Side-chain changes in an antibody Fv against a MazG-like domain

The surface covered by this antibody was a largely helical patch of its target, an NTP pyrophosphohydrolase MazG-like domain-containing protein. One helix presented charged side chains next to leucine, valine and aromatic ones, and the patch extended over a preceding helix and the end of a later one. All structures and binding effects described here were computed estimates that only experiments could confirm.

Target sequence: MNIREFQQMIRDIYFHRDSQRGLERTFLWFVEEVGELSEALRKGKKEDIEEEFADVFAWLVSLANLAGVDLEKAALKKYPNKCPYCGKNPCECKKE

Starting Fv: VH: EVKLEESGGGLVQPGGSMKLSCAASGFTFSQRAMDWVRQSPEKGLEWVAEIAGIYSNYAIHYAESVKGRFTVSRDDSKSSVYLQMNSLRAEDTGIYYCSGLLAKYWGQGTLVTVSA VL: QVVLTQSPGIMSASPGEKVTITCSASSSVKLMYWFQQKPGTSPKLWIYSTSNLASGVPARFRGSGSGTSYSLTISRMEAEDAATYYCQQLMYLPLTFGGGTKLEIK

Co-folded model of the target and the binder:
């Protein structure tokens, strides 16, 4: 399954709720979920870490739907299997 | 630069009607939610209504105190949001602000006075 | 609905004093927003998502808290900090504000 397929799946499951919440509150929940991931990393329980990564990714995908962004297209446009700044893979930038 | 400007306030009798406008510029208006917030000495800041952007299907929400009496709407071609206020009461008196971009931007407000 | 209770309602502080304003929520909120308002002007976003300073806000300001308890702290009061401060939660409808804390300079 690719990113575009996952994005459509999240839309099919959640868009009716996401659209009622709106872009702005969905962003606030995404920020909160990143905090949950940070806490899970500090505690170090693998099952919790995996769940929080999945939640953060799903919230990001929901945000993209509410912003009208095709995530796979946007990501590949900026990161076409090479560093966007030096053009190399692996990256050969001396400093960021 | 983002600008919000309310207009349409004034004096109105109880039971009357009034329509407020908020003109927006400096951002992709159609994609962002817009909120109406009012302020009075008695109640402080009070959220009134919200209308979401196009990718959120223009979802609308109201505070319970105004539901059924106020209607929020938007015209994306004019980058404007509106608040139609009907059956006005003395407790609706206050300064009405439009707000956007996660409450980062506020207009200067327009005064609504409901007085017998 | 989530009720936000600010404390104190009014306070005074001398230049250089540490100031703490609190915002208590009737149920857990995840993030808190703070606004500064001076007479005759609209509210200005001051602190967003609990602890992040809005652009142009002096570094002497700090936001903190979680769950039902949040605070805005000024490490050293300055005359320009005299204003009314409001907290707001945006996580749940209806959106709600605190009653405000009027901060005066001695």
């Amino acid at each position: 399954m690719n990113i575009r397929e996952f994005q459509q799946m999240i839309r099919d499951i959640y868009f009716h709720r996401d659209s009622q919440r709106g872009l702005e509150r969905t962003f606030l929940w995404f920020v909160e979920e990143v905090g949950e991931l940070s806490e899970a990393l500090r505690k170090g329980k693998k099952e919790d870490i995996e769940e929080e990564f999945a939640d953060v990714f799903a919230w990001l995908v929901s945000l993209a739907n509410l912003a009208g962004v095709d995530l796979e297209k946007a990501a590949l446009k900026k990161y076409p299997n090479k560093c966007p700044y030096c053009g190399k893979n692996p990256c050969e930038c001396k400093k960021e | 630069e983002v600008k919000l400007e309310e207009s349409g306030g004034g004096l109105v009798q109880p039971g009357g009607s009034m329509k407020l406008s908020c003109a927006a510029s400096g951002f992709t208006f159609s994609q962002r939610a817009m909120d109406w917030v009012r302020q009075s000495p008695e109640k402080g800041l009070e959220w009134v209504a919200e209308i979401a952007g196009i990718y959120s299907n223009y979802a609308i929400h109201y505070a319970e105190s105004v539901k059924g009496r106020f209607t929020v709407s938007r015209d994306d071609s004019k980058s404007s949001v509106y608040l139609q206020m009907n059956s006005l009461r003395a407790e609706d008196t206050g300064i009405y602000y439009c707000s956007g971009l996660l409450a980062k931007y506020w207009g200067q407000g327009t005064l609504v006075t409901v007085s017998a | 609905q989530v009720v936000l209770t600010q404390s104190p309602g009014i306070m005074s502080a001398s230049p250089g004093e540490k100031v703490t304003i609190t915002c208590s929520a009737s149920s857990s909120v995840k993030l808190m927003y703070w606004f500064q308002q001076k007479p005759g002007t609209s509210p200005k976003l001051w602190i967003y998502s609990t602890s992040n300073l809005a652009s142009g806000v002096p570094a002497r300001f700090r936001g903190s808290g979680s769950g039902t308890s949040y605070s805005l702290t000024i490490s050293r009061m300055e005359a320009e900090d005299a204003a009314t401060y409001y907290c707001q939660q945006l996580m749940y409808l209806p959106l709600t504000f605190g009653g405000g804390t009027k901060l005066e300079i001695k």

Residues are numbered sequentially along each chain, rather than by an antibody numbering scheme. Binder residues are labeled heavy or light.

In the starting model, heavy R32 and heavy E50 formed salt bridges with target E24 and R25, respectively, and heavy A33 made a backbone hydrogen bond to target E24. CDR-H2 lay over target S19, Q20 and L66 to G68, while heavy L102 met target E24, F27 and L28. The light chain gathered around target R25, L28, W29 and E32. Each step made one change to the template, meaning the best design up to that point, and was judged against it.

The binder was first altered by light M91F, and its predicted grip on the target was loosened. In CDR-L3, the methionine had rested against target L28 and W29. The phenylalanine variant could not be placed with confidence, so its contacts offered no explanation. A rigid ring may have fitted poorly where a flexible chain could adapt, but that was conjecture. The starting design remained the template.

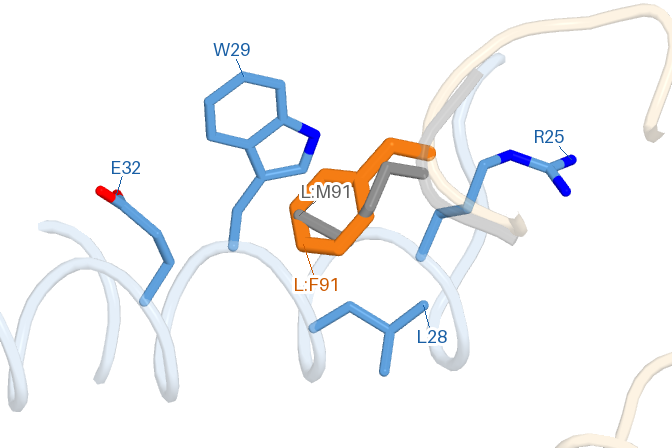
Light M91F is shown near target R25, L28, W29 and E32, with the old side chain in gray, the new one in orange and the target's residues in blue. Each close-up shows one of several predicted models, with close polar atoms joined by dashes; the text counts only contacts that most of the models share.

When light L31F was modeled, the complex was predicted to be stabilized. The leucine, in CDR-L1, had touched only target L28, whereas the phenylalanine reached target V31 as well. These two nonpolar residues lie about a helical turn apart, and a broad ring plausibly covered the pair better. Elsewhere, heavy N57 gained a contact with target F15, and light Y33 eased away from target L28. The change entered the template.

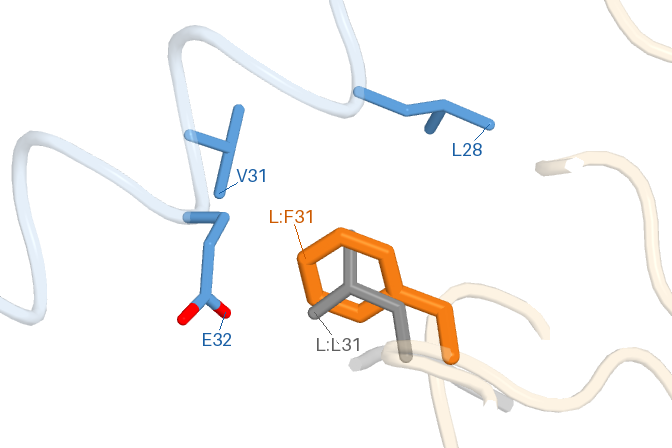
Light L31F is shown with target L28, V31 and E32.

The next change was light Y33F, and the computed hold on the target was tighter. In the template, this CDR-L1 tyrosine only grazed target L28, but phenylalanine settled against it. The two side chains differ by a single hydroxyl group, which is costly to bury without a hydrogen-bonding partner. Removing it probably let the ring sit more comfortably beside the leucine. This change was also carried forward.

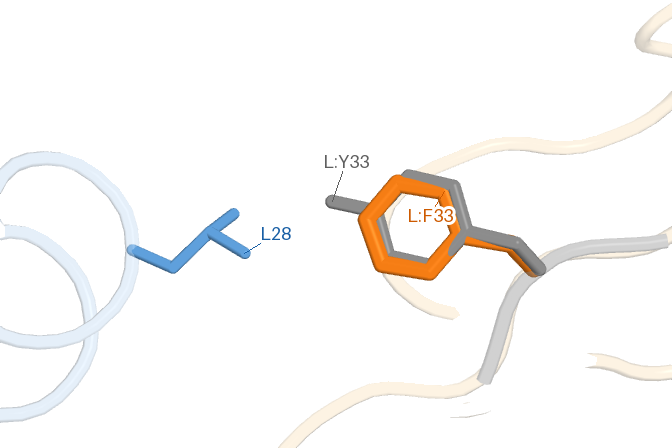
Light Y33F is shown beside target L28.

The light L90Y variant was assessed next, and its predicted binding was stronger than the template's. The CDR-L3 leucine had made only glancing contact with target R25 and L28. Tyrosine lay against both and extended to target E24. Its ring offers a flat face to leucine and to the carbon stems of charged side chains, and its polar tip tolerates charged surroundings, which likely suited this mixed surface. The template now carried light F31, F33 and Y90.

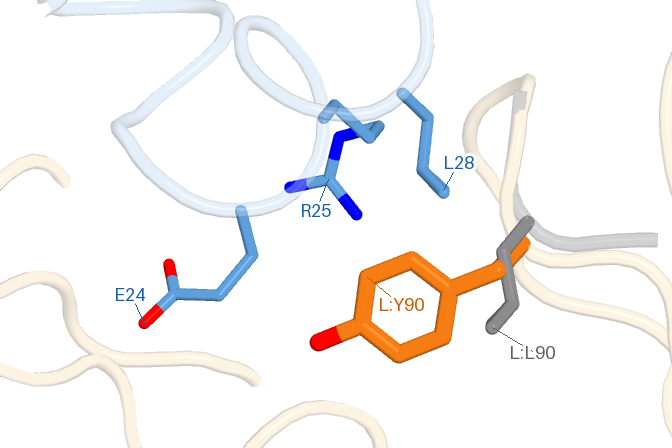
Light L90Y is shown with target E24, R25 and L28.

For light Y90H, the computed verdict was an impaired binder. Histidine kept the contact with target L28 but gave up those with target E24 and R25. Heavy R32 drew closer to target E24, without making up the difference. A smaller, more polar ring apparently could not span the same surface, and tyrosine stayed.

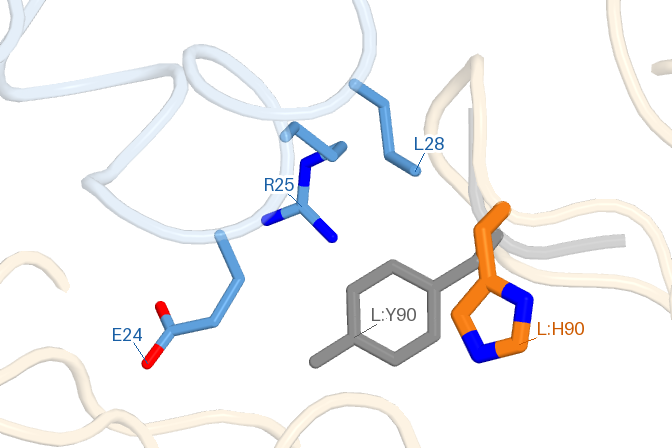
Light Y90H is shown with target E24, R25 and L28.

Light Y90N weakened predicted binding. Asparagine lost target E24 and merely brushed target R25 and L28, while heavy R32 again leaned against target E24. A short amide has little nonpolar area to offer, and no hydrogen bond appeared in place of the tyrosine's packing. The template was unchanged.

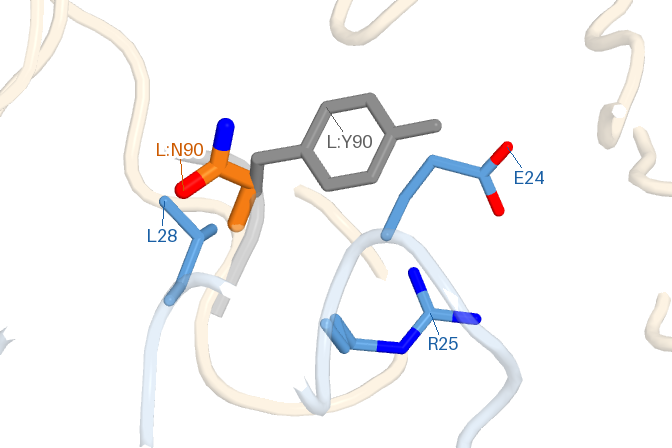
Light Y90N is shown with target E24, R25 and L28.

The binder was then altered by light Y90S, which greatly loosened its modeled grip. Serine also lost target E24 and had only faint contact with target R25 and L28. Its contacts resembled asparagine's and did not by themselves explain the larger penalty, though a still smaller side chain would leave more space unfilled. A hydroxyl alone was evidently no substitute for the long aromatic side chain, and tyrosine was retained.

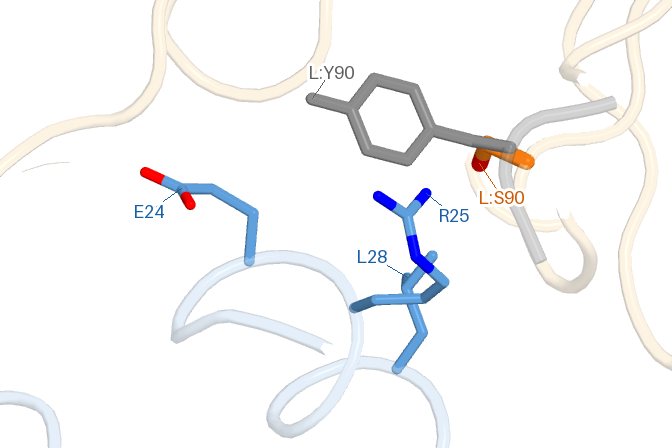
Light Y90S is shown with target E24, R25 and L28.

When heavy R32K was modeled, the complex was predicted to be destabilized. The CDR-H1 arginine had formed a salt bridge with target E24, but lysine only skimmed target L23 and E24. Heavy N57 also lost target F15, and light Y90 lost target E24. Although the positive charge was conserved, lysine is shorter and lacks the flat guanidinium group that pairs well with a carboxylate, which may explain why the bridge disappeared. Arginine was kept.

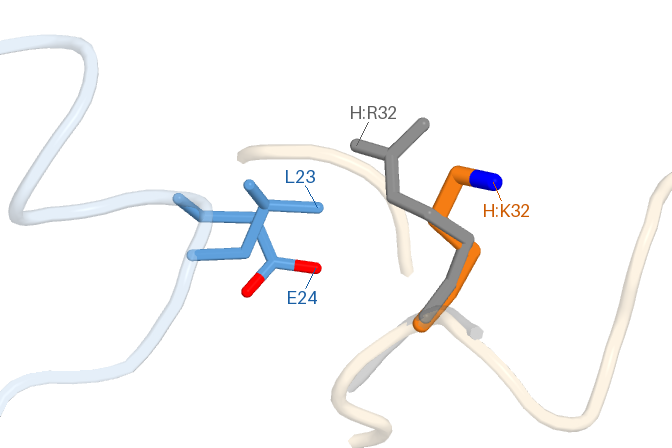
Heavy R32K is shown with target L23 and E24.

The change that followed was heavy Q31M, and the predicted hold on the target was tighter. The glutamine, also in CDR-H1, had hardly engaged target L23 and A67. Methionine made firm contact with target A67, and the neighboring heavy R32 added packing against target E24. Exchanging a polar amide for a nonpolar chain of similar length probably suited the alanine's methyl group. Heavy M31 joined the three light-chain changes in the template.

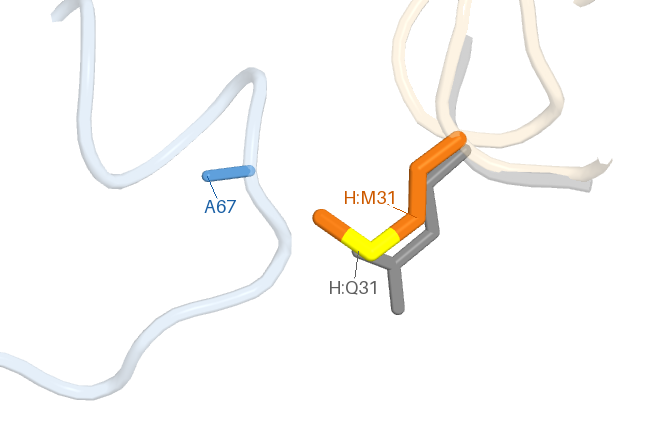
Heavy Q31M is shown beside target A67.

The heavy A103S variant came next, and its computed binding was on par with the template's. Neither alanine nor serine at this CDR-H3 position made a lasting contact with the target, so the added hydroxyl seemed to have nothing there to engage. The change was not adopted.

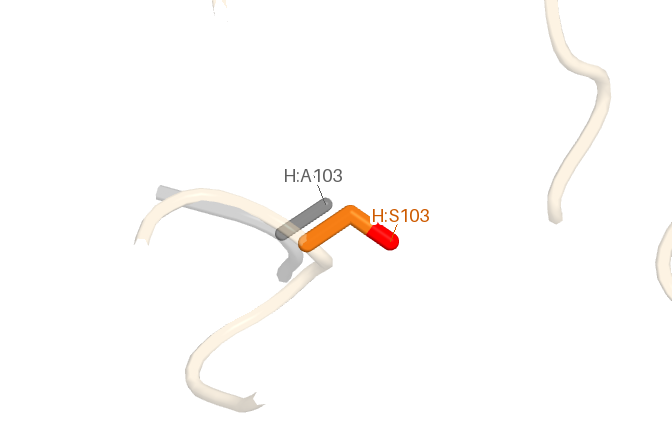
Heavy A103S is shown, with no target residue close enough to be drawn.

For heavy A52G, the computed verdict was an essentially equivalent binder. This CDR-H2 position had no consistent contact with the target before or after the change. Glycine removes a methyl group and allows more backbone freedom, but neither appeared to matter much here. The template kept its alanine.

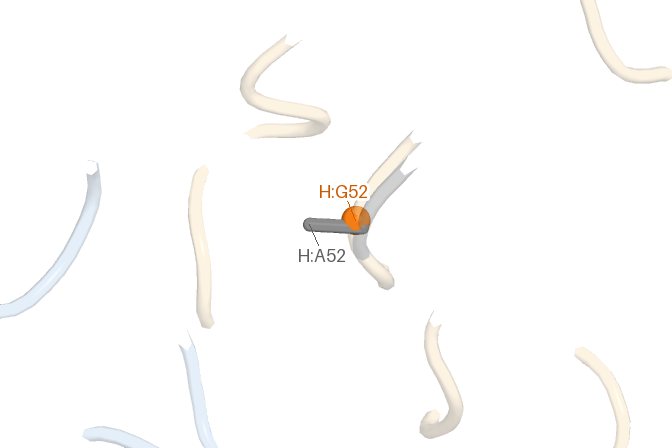
Heavy A52G is shown, with no target residue near enough to appear.

Light L93D sharply weakened predicted binding. The CDR-L3 leucine had lain against target R25. An aspartate might have been expected to pair with that arginine, yet it made no stable target contact at all. Light Y90 gained a backbone hydrogen bond to target R25, which did not compensate. The likely lesson was that an opposite charge cannot replace nonpolar packing unless its length and direction let it reach its partner. Leucine stayed.

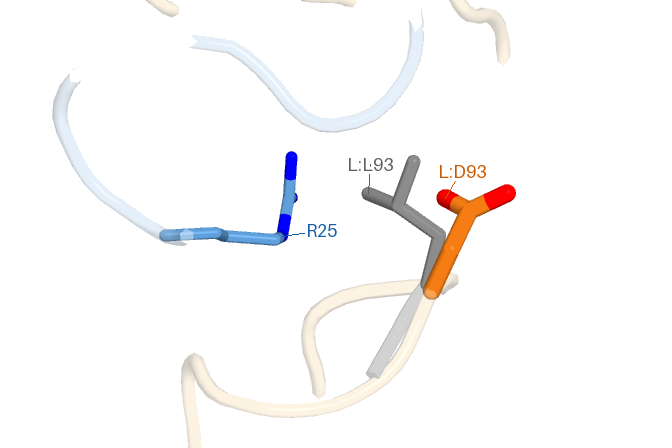
Light L93D is shown near target R25.

The binder was next altered by heavy Y55I, and its predicted grip was greatly loosened. The CDR-H2 tyrosine had covered target L66, A67 and G68, where a helix ends in a loop. Isoleucine kept target L66 and picked up target L23, but left the other two. Heavy M31 lost target A67 and heavy N57 lost target F15, although heavy S56 gained a hydrogen bond to the backbone of target L23. A flat ring probably lay over the small alanine and glycine better than a branched chain could, and its removal seemed to unsettle its neighbors. Tyrosine was retained.

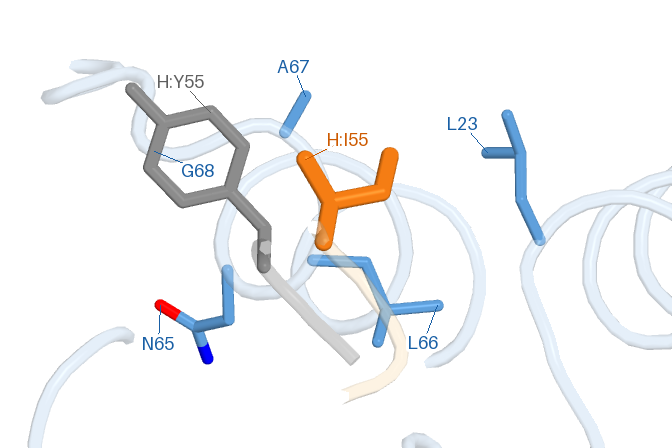
Heavy Y55I is shown with target L23, N65, L66, A67 and G68.

When heavy A33K was modeled, the complex was predicted to be destabilized. The CDR-H1 alanine's backbone hydrogen bond to target E24 survived, and the lysine added packing against that residue. However, it also brought a positive charge close to target R25, and repulsion plausibly outweighed the added contact. Heavy H61, in the framework, switched its hydrogen bond from the backbone of target Q20 to the side chain. The change was discarded.

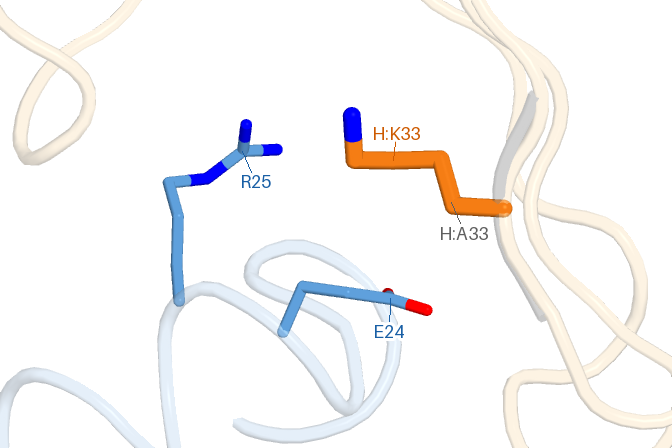
Heavy A33K is shown with target E24 and R25.

With the change heavy S56E, the computed hold on the target was looser. The CDR-H2 serine had rested against target S19, and glutamate kept that contact while adding target G22 and L66. Meanwhile, heavy N57 lost target F15 and heavy A59 lost target Q20. The longer side chain may have displaced the loop while placing a charge among uncharged residues, so touching more of the target from one position brought no benefit. Serine stayed.

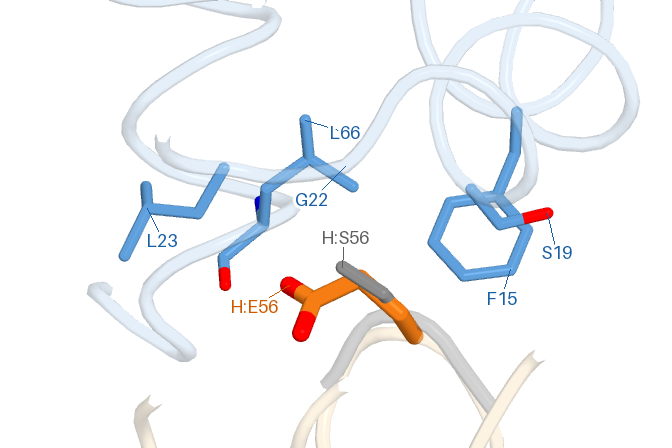
Heavy S56E is shown with target F15, S19, G22, L23 and L66.

The best design overall was the template carrying heavy Q31M with light L31F, Y33F and L90Y. It was predicted to bind far better than the starting design, although its modeled interface was only moderately confident.

Final Fv: VH: EVKLEESGGGLVQPGGSMKLSCAASGFTFSMRAMDWVRQSPEKGLEWVAEIAGIYSNYAIHYAESVKGRFTVSRDDSKSSVYLQMNSLRAEDTGIYYCSGLLAKYWGQGTLVTVSA VL: QVVLTQSPGIMSASPGEKVTITCSASSSVKFMFWFQQKPGTSPKLWIYSTSNLASGVPARFRGSGSGTSYSLTISRMEAEDAATYYCQQYMYLPLTFGGGTKLEIK

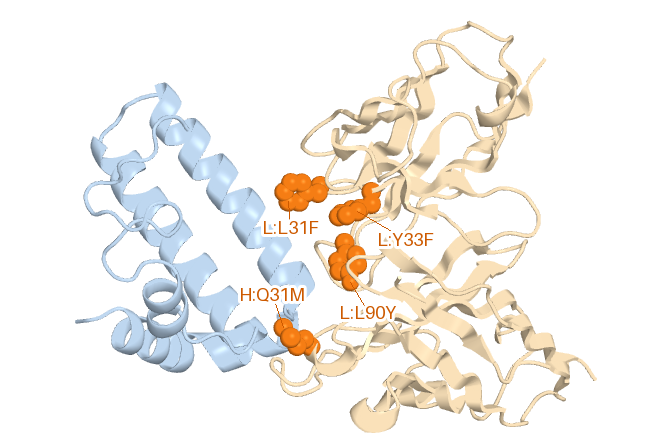
The whole final complex is shown with the target in pale blue, the binder in pale orange and the side chains that differ from the start as orange spheres.

Taken together, the predictions favored aromatic side chains around target L28: phenylalanine at light 31, reaching toward target V31, phenylalanine at light 33, and tyrosine at light 90, spanning target E24, R25 and L28. Rings were not preferred everywhere, since methionine fared better at light 91, beside target L28 and W29. Around target A67, the models favored methionine at heavy 31 and a flat tyrosine at heavy 55. Target E24 was better served by arginine than lysine at heavy 32, and target R25 by leucine than aspartate at light 93. Heavy E50, heavy L102, light K30 and light Y92 also contacted the target in the final model, but were never varied.

The predictions argued against smaller polar residues at light 90, a branched replacement at heavy 55, and long charged side chains at heavy 33 and 56, where alanine and serine did better. Small changes at heavy 52 and 103, which lacked steady target contact, made little difference. What the models favored on this target was closer nonpolar packing at positions already near its surface, with the salt bridges to target E24 and R25 preserved.